Substitutions in a minibinder against a SUF system NifU family Fe-S cluster assembly protein

The target is the SUF system NifU family Fe-S cluster assembly protein from Microbacteriaceae, possibly a single domain of it.

Target sequence: MSRQDLRNLYQDVLVDHSHERHGYGLLEDPTAESHGINRSCGDEITLHIRAGDGVIESVGWTGHGCAISQASASMLSDIVAGLTRDECTRCLDRFRSMLQSRGKDDGDEELLGDAVALSGVSLYPPRINCAMLAWTALEDGLTRIDA

Starting binder, the first template: GKAEEFEEAFDIFLKNAGSEKGYKAFKKLYRLFKEIINDNDDDDDDDDADIFFLLLFAFNADPKKASEAEREALKALVNYYARKA

Predicted starting complex, target first:
């Protein structure tokens, strides 16, 4: 599959996630709640994490954000369900590295799933924080579970 | 020609972003962009295609949140690739 073919596929994935917004909605009984804000554009997220038996069972989120931040939250919601905290941290570190790559890293679909569709954001730095917003909130939320 | 069609699609997109007509113009713009870069076969063009898609996607989803810099980046990409058409 050519790089152009992969780009076309992931563009549809990105659009679909921005509309479907997987995990949208706060959880009734969360283990942790965290908040993220991108002060440069006013994007905000509230993220709920439900954890039990050593894994993240699910996340739920709300917020006011751009299509990029909402697609990213949707992708995150799919990825983290069923993962241990260590696995979530690996995904988060891998995602951050992809976004810092300035177009050099197309990501790792085995680890990041649909979130590799956001790899092109690394070519446009002003939007990196939009893509990171939900993941930064996840990082904070994971520390709150530990406390 | 291709250049005129591309520039016309951009005008329609700017006027209609946030609507179904804007989304149709977005898809046409990206298709025309890809046709233009296929004629050139340059790796920098592939990066520009990724940037162009991202900016069109973000702008069409919420034109009010688009910064002046993002509008200028879109305009610059359209101007550059219309000349290459």
């Amino acid at each position: 599959m050519s790089r152009q073919d992969l780009r076309n596929l992931y563009q549809d994935v990105l659009v679909d996630h921005s509309h479907e917004r997987h995990g949208y909605g706060l959880l009734e009984d969360p283990t942790a709640e965290s908040h993220g804000i991108n002060r440069s554009c006013g994007d905000e997220i509230t993220l709920h994490i439900r954890a039990g038996d050593g894994v993240i069972e699910s996340v739920g989120w709300t917020g006011h954000g751009c299509a990029i931040s909402q697609a990213s939250a949707s992708m995150l919601s799919d990825i983290v369900a069923g993962l241990t905290r260590d696995e979530c941290t690996r995904c988060l570190d891998r995602f951050r590295s992809m976004l810092q790559s300035r177009g050099k890293d197309d990501g790792d679909e085995e680890l990041l799933g649909d979130a590799v569709a956001l790899s092109g954001v690394s070519l446009y730095p002003p939007r990196i924080n939009c893509a990171m917003l939900a993941w930064t909130a996840l990082e904070d939320g994971l520390t709150r579970i530990d406390a | 020609g291709k250049a005129e069609e591309f520039e016309e699609a951009f005008d329609i997109f700017l006027k209609n972003a946030g609507s179904e007509k804007g989304y149709k113009a977005f898809k046409k713009l990206y298709r025309l962009f890809k046709e233009i870069i296929n004629d050139n076969d340059d790796d920098d063009d592939d990066d520009d295609a990724d940037i162009f898609f991202l900016l069109l996607f973000a702008f069409n989803a919420d034109p009010k949140k688009a910064s002046e810099a993002e509008r200028e980046a879109l305009k610059a990409l359209v101007n550059y690739y219309a000349r290459k058409a």

All structures and outcomes here come from a structure prediction model, and real binding may differ.

1. With asparagine in place of the binder's loop residue Asp46 and tryptophan in place of Phe57 in helix 3, predicted binding is weaker. Position 46 only grazes the target either way. Tryptophan keeps phenylalanine's contacts with the target's Leu14, Val15, Ser18, Ala67 and Ile68 and adds Ala71, so the contacts do not explain the loss.

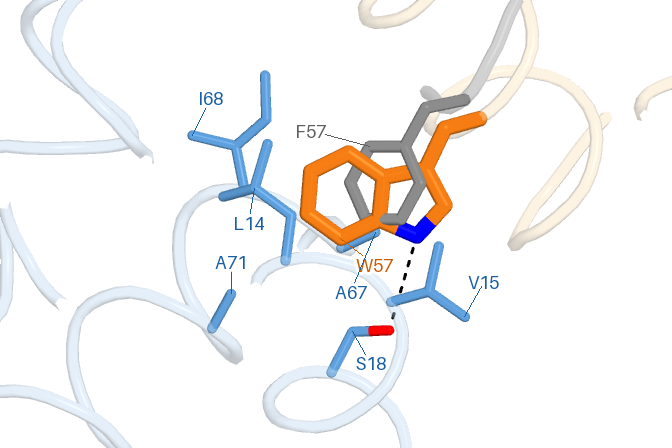
Tryptophan in place of Phe57 near Leu14, Val15, Ala67 and Ile68, with the old side chain gray, the new one orange and target residues blue. These views use one predicted model apiece and draw its polar contacts as dashes; the text counts only contacts that most of the models share.

2. Phenylalanine in place of Leu55, in helix 3, makes predicted binding much weaker. Leucine rests against the target's Tyr124, whereas the candidate has no dependable docked position. A broad, rigid ring may fit poorly there.

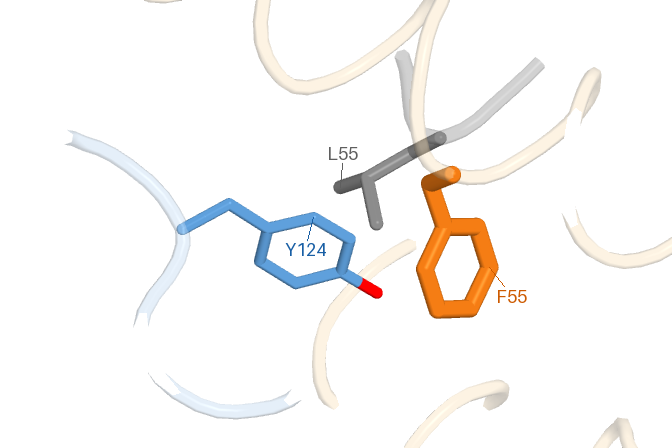
Phenylalanine in place of Leu55, beside the target's Tyr124.

3. This candidate has glycine in place of Ala58 in helix 3 and glutamine in place of Ala69 in helix 4, and predicted binding is far weaker. Ala58 brushes the target's Ile68 and Arg127, while Ala69 makes no lasting contact. The docking becomes uncertain. Glycine may loosen the helix, but either substitution could be responsible.

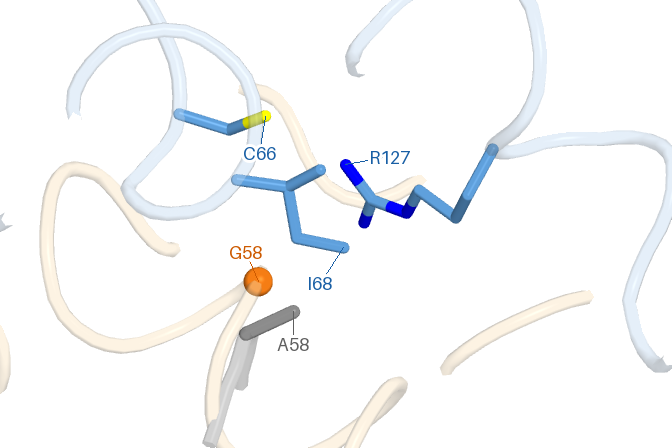
Glycine in place of Ala58, near the target's Cys66, Ile68 and Arg127.

4. Lysine in place of Leu54, in helix 3, greatly weakens predicted binding. Leucine lies against the target's Ile68, Val121 and Tyr124, and with lysine no convincing complex forms. Burying a charge in that hydrophobic patch is probably too costly.

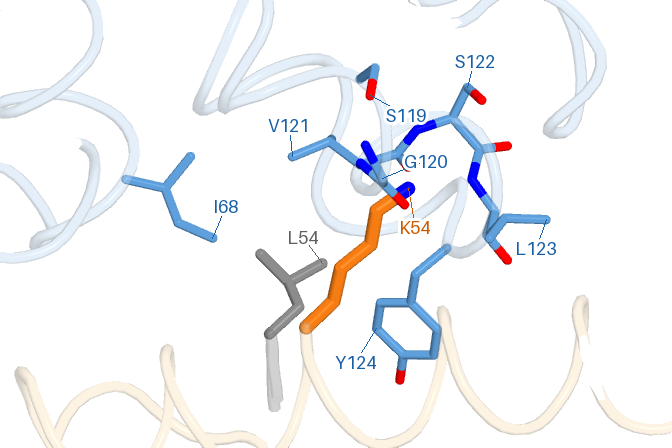
Lysine in place of Leu54, overlaid on the earlier pose, near the target's Ile68, Val121 and Tyr124.

5. Predicted binding is much weaker with histidine in place of Phe53, also in helix 3. Phenylalanine leans on the target's Gln11, and the smaller, more polar ring leaves the binder without a clear placement. Nonpolar surface seems to matter here, even against a polar partner.

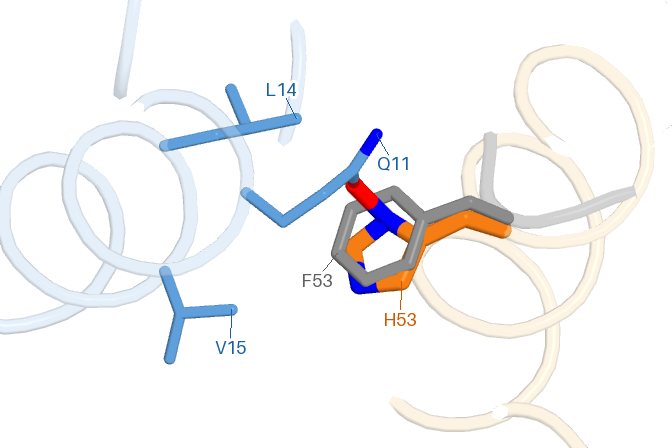
Histidine in place of Phe53, near the target's Gln11, Leu14 and Val15.

6. Methionine in place of Glu70, in helix 4, gives far weaker predicted binding. Glutamate lies against the target's Tyr124 and forms a salt bridge with Arg127. Methionine cannot pair with that charge, which may be why the model finds no reliable pose.

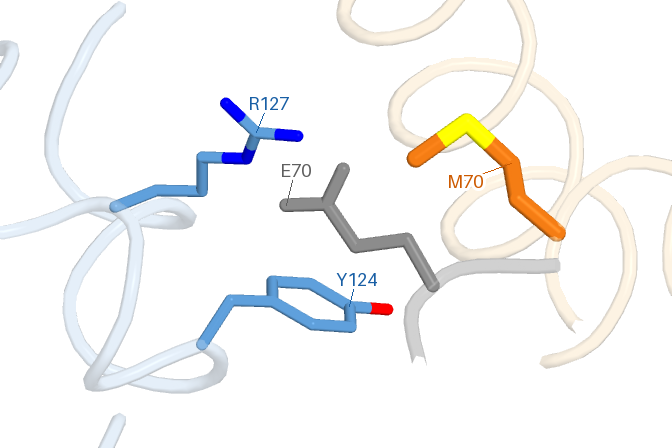
Methionine in place of Glu70, beside the target's Tyr124 and Arg127.

7. With glutamate in place of Asp50, in helix 3, predicted binding is stronger, and this candidate becomes the template. Both acids touch the target's Arg7 and Leu123 and form a salt bridge with Arg7. The partners alone do not explain the gain, though a longer side chain may reach them more comfortably.

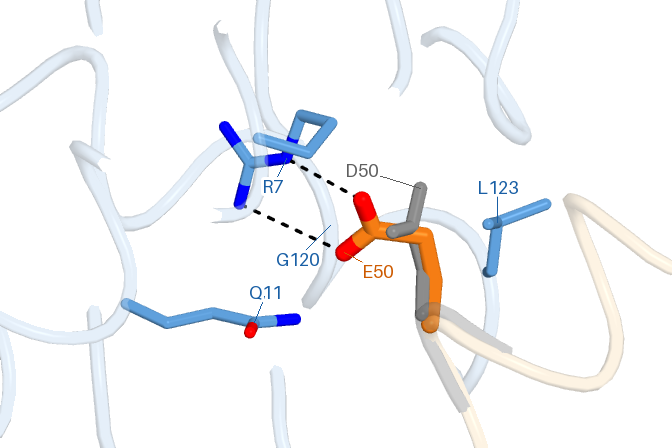
Glutamate in place of Asp50, near the target's Arg7, Gln11, Gly120 and Leu123.

8. This candidate combines phenylalanine in place of Lys34 in helix 2, histidine in place of Phe57, methionine in place of Ala58 and methionine in place of Glu70. Predicted binding is far weaker, with no trustworthy docking. Lys34 and Ala58 touch the target only lightly, but Phe57's hydrophobic patch is offered a polar ring, and the salt bridge to the target's Arg127 becomes impossible. Met70 is already damaging alone, so the others cannot be judged.

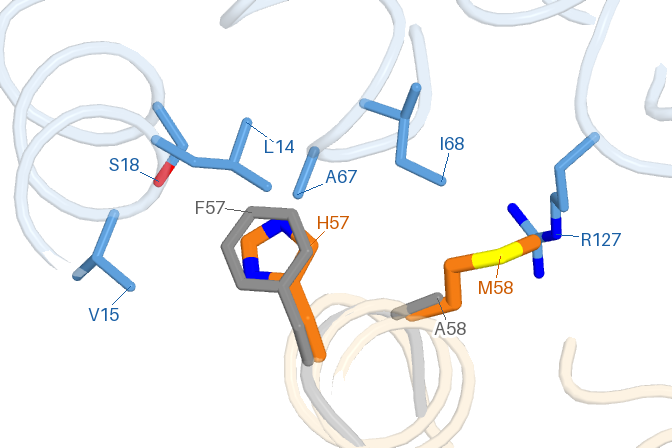
Histidine in place of Phe57 and methionine in place of Ala58, overlaid on the earlier pose, near the target's Leu14, Val15, Ile68 and Arg127.

9. Leucine in place of Asp47, in helix 3, leaves predicted binding much weaker. Aspartate touches the target's Leu123, seemingly a good partner for leucine, yet the candidate fails to dock convincingly. Perhaps the acid stabilizes the start of its helix or complements nearby target arginines.

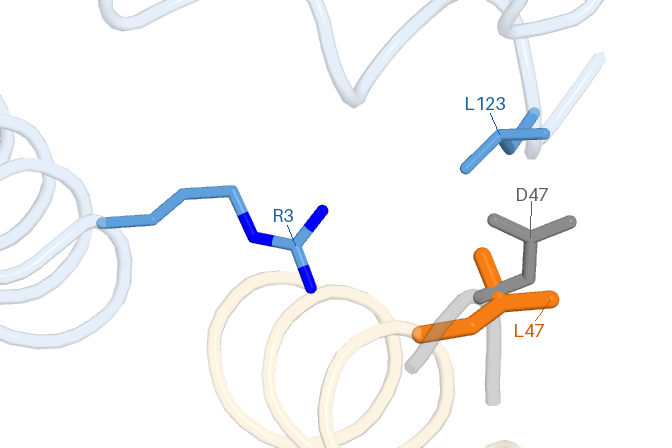
Leucine in place of Asp47, near the target's Arg3 and Leu123.

10. Helix 2 receives tryptophan in place of Tyr23 and glutamine in place of Lys34, and predicted binding is weaker. Tyr23 only skims the target's Val15, while tryptophan lies against Val15 and His19. Gln34 turns a faint contact with the target's Gln4 into a closer one and hydrogen bonds to Asn8. These added contacts do not account for the loss.

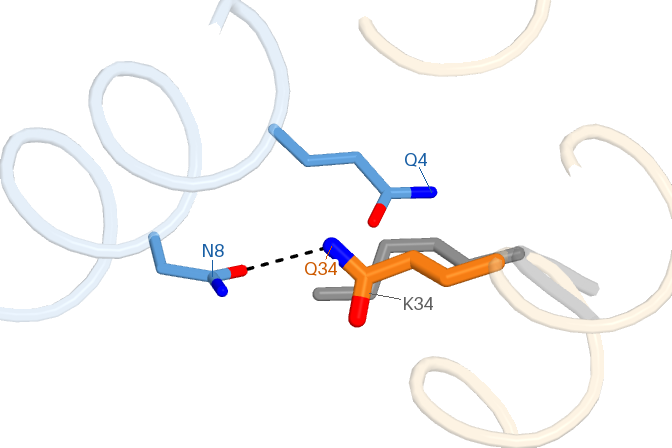
Glutamine in place of Lys34, beside the target's Gln4 and Asn8.

11. Isoleucine in place of Tyr30, in helix 2, makes predicted binding far weaker. Tyrosine lies against the target's Gln11 and hydrogen bonds to it, but isoleucine hardly reaches it. The binder's Phe26 picks up the target's Val15, and Glu50 trades packing against Arg7 for Gly120. Tyrosine's length and hydroxyl probably both help.

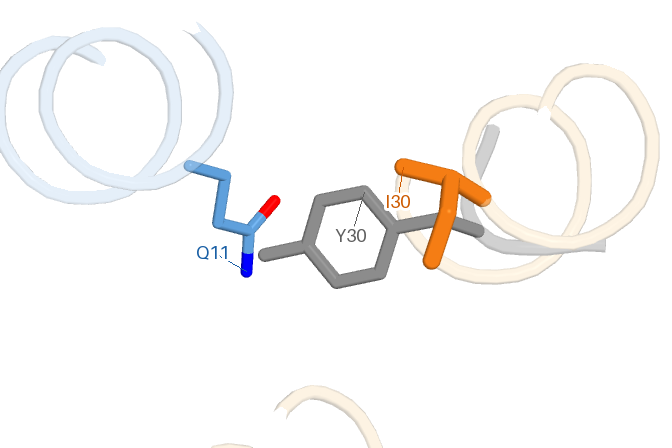
Isoleucine in place of Tyr30 beside the target's Gln11, with the old binder overlaid on the new pose.

12. With phenylalanine in place of Tyr30 and tyrosine in place of Phe57, predicted binding is much weaker. Position 30 loses the hydroxyl that bonds to the target's Gln11, while position 57 gains one at the largely nonpolar patch around Leu14 and Ile68. Either could explain why no reliable complex emerges.

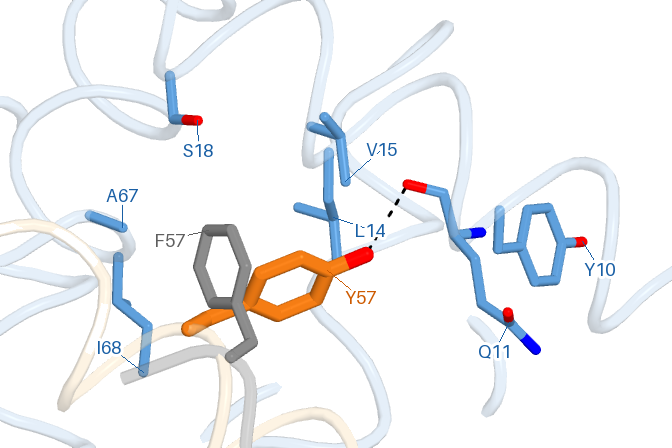
Tyrosine in place of Phe57, near the target's Leu14, Val15, Ser18, Ala67 and Ile68.

13. Glutamine in place of Glu70 greatly weakens predicted binding. It has nearly glutamate's shape but cannot form the salt bridge to the target's Arg127, and the binder's placement becomes uncertain. Taken with methionine, this suggests that the negative charge itself matters.

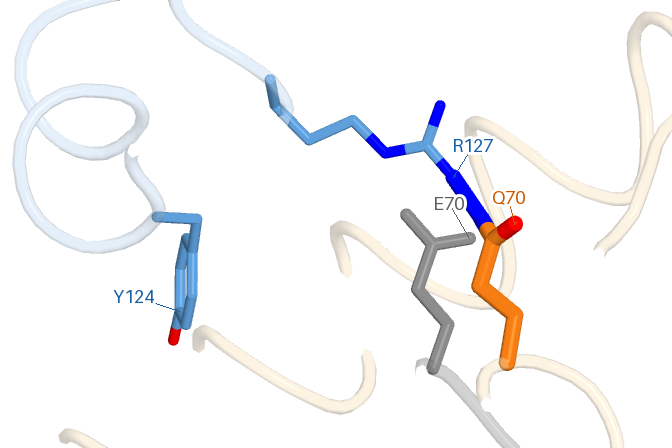
Glutamine in place of Glu70, beside the target's Tyr124 and Arg127.

14. Predicted binding is far weaker with glutamate in place of Asp46 and leucine in place of Phe57. Glu46 gains a hydrogen bond from its backbone to the target's Arg7, but leucine loses Ser18 and Ile68. Elsewhere, the binder's Tyr23 and Phe26 gain contacts, Tyr30 moves its hydrogen bond from the target's Gln11 to the Asp12 backbone, Glu50 loses its salt bridge, and Ile51 leaves Leu123. Leucine may underfill its site, although it is not tested alone.

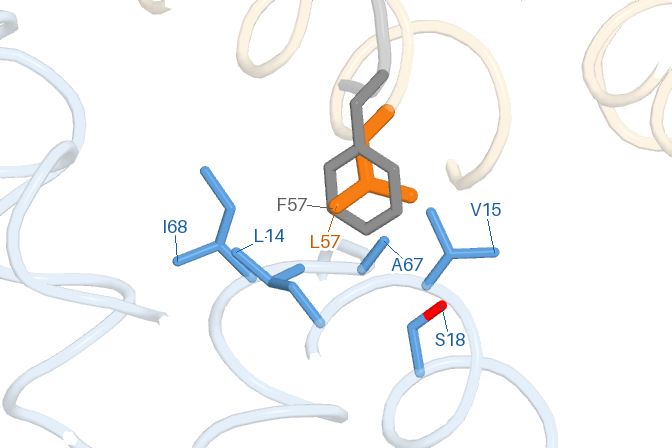
Leucine in place of Phe57, near the target's Leu14, Val15, Ser18, Ala67 and Ile68.

15. Glutamine in place of Lys34, together with lysine in place of loop residue Asp44, makes predicted binding stronger, and both enter the template. The pose shifts. Where Lys34 only brushed the target's Gln4, Gln34 lies against Asn8 and hydrogen bonds to its backbone and to Gln11 and Asp12, as suits an amide that both donates and accepts. Lys44 grazes Gln4, whereas Asp44 had no steady partner. The binder's Tyr30 switches from Gln11 to Asp12, Tyr23 and Phe26 meet His19 and Val15, and Glu50 loses its salt bridge. Gln34 also appears in the weaker candidate 10, so the gain belongs to this pairing.

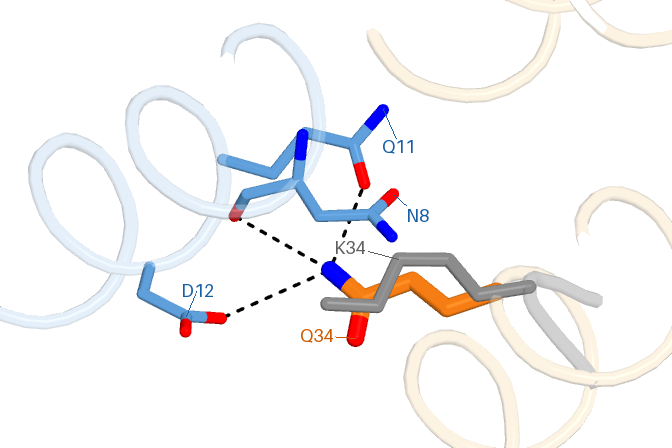
Glutamine in place of Lys34 near the target's Asn8, Gln11 and Asp12, with the old binder overlaid on the new pose.

16. This candidate has glutamate in place of Asp43, tryptophan in place of Glu50, threonine in place of Lys65 and methionine in place of Leu74. Predicted binding is stronger, and all four are kept. Glu50 touched the target's Arg7 and Leu123 and hydrogen bonded to Gln11. Tryptophan spreads across Arg7, Tyr10, Gln11, Leu14 and Gly120 and hydrogen bonds to the Gly120 backbone. In a loop where Lys65 had no steady partner, Thr65 touches the target's Cys41 and hydrogen bonds to Arg127 through both backbone and side chain. The binder's Ala61 and Asp62 gain contacts, while Leu54, Ala58 and Phe59 lose some. Glu43 in its loop and Met74 in helix 4 make no lasting contact, so Trp50 and Thr65 are the likelier contributors, though neither is isolated.

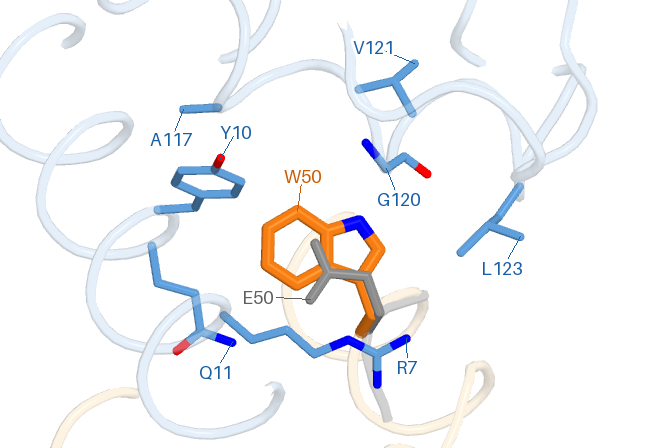
Tryptophan in place of Glu50, near the target's Arg7, Tyr10, Gln11 and Gly120.

Candidate 16 is the best design overall, with a confidently modelled interface and much stronger predicted binding than the start. It carries Gln34, Glu43, Lys44, Trp50, Thr65 and Met74.

Final binder: GKAEEFEEAFDIFLKNAGSEKGYKAFKKLYRLFQEIINDNDDEKDDDDAWIFFLLLFAFNADPKTASEAEREAMKALVNYYARKA

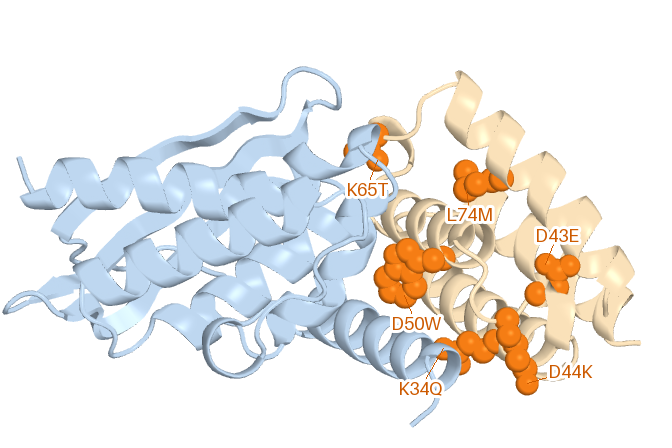
The final complex, with the target pale blue, the binder pale orange and side chains that differ from the start as orange spheres.

The predictions favor a nonpolar face on the binder's helix 3: Phe53 against the target's Gln11 and Val15, Leu54 against Val121, Leu55 against Tyr124, and Phe57 in the patch around Leu14, Ala67 and Ile68. At position 50 they favor more reach than aspartate offers, with tryptophan in the best combination.

Around that face they favor polar partners: the binder's Glu70 and Thr65 for the target's Arg127, Asp47 for Arg7, and Tyr30 and Gln34 along the helix bearing Asn8, Gln11 and Asp12. They argue against neutralizing Glu70, putting leucine at 47, lysine at 54 or histidine at 53, enlarging Leu55, or shortening Tyr30. Every candidate that replaces Phe57 also fares worse, though always alongside other substitutions, and added contacts alone do not guarantee stronger predicted binding.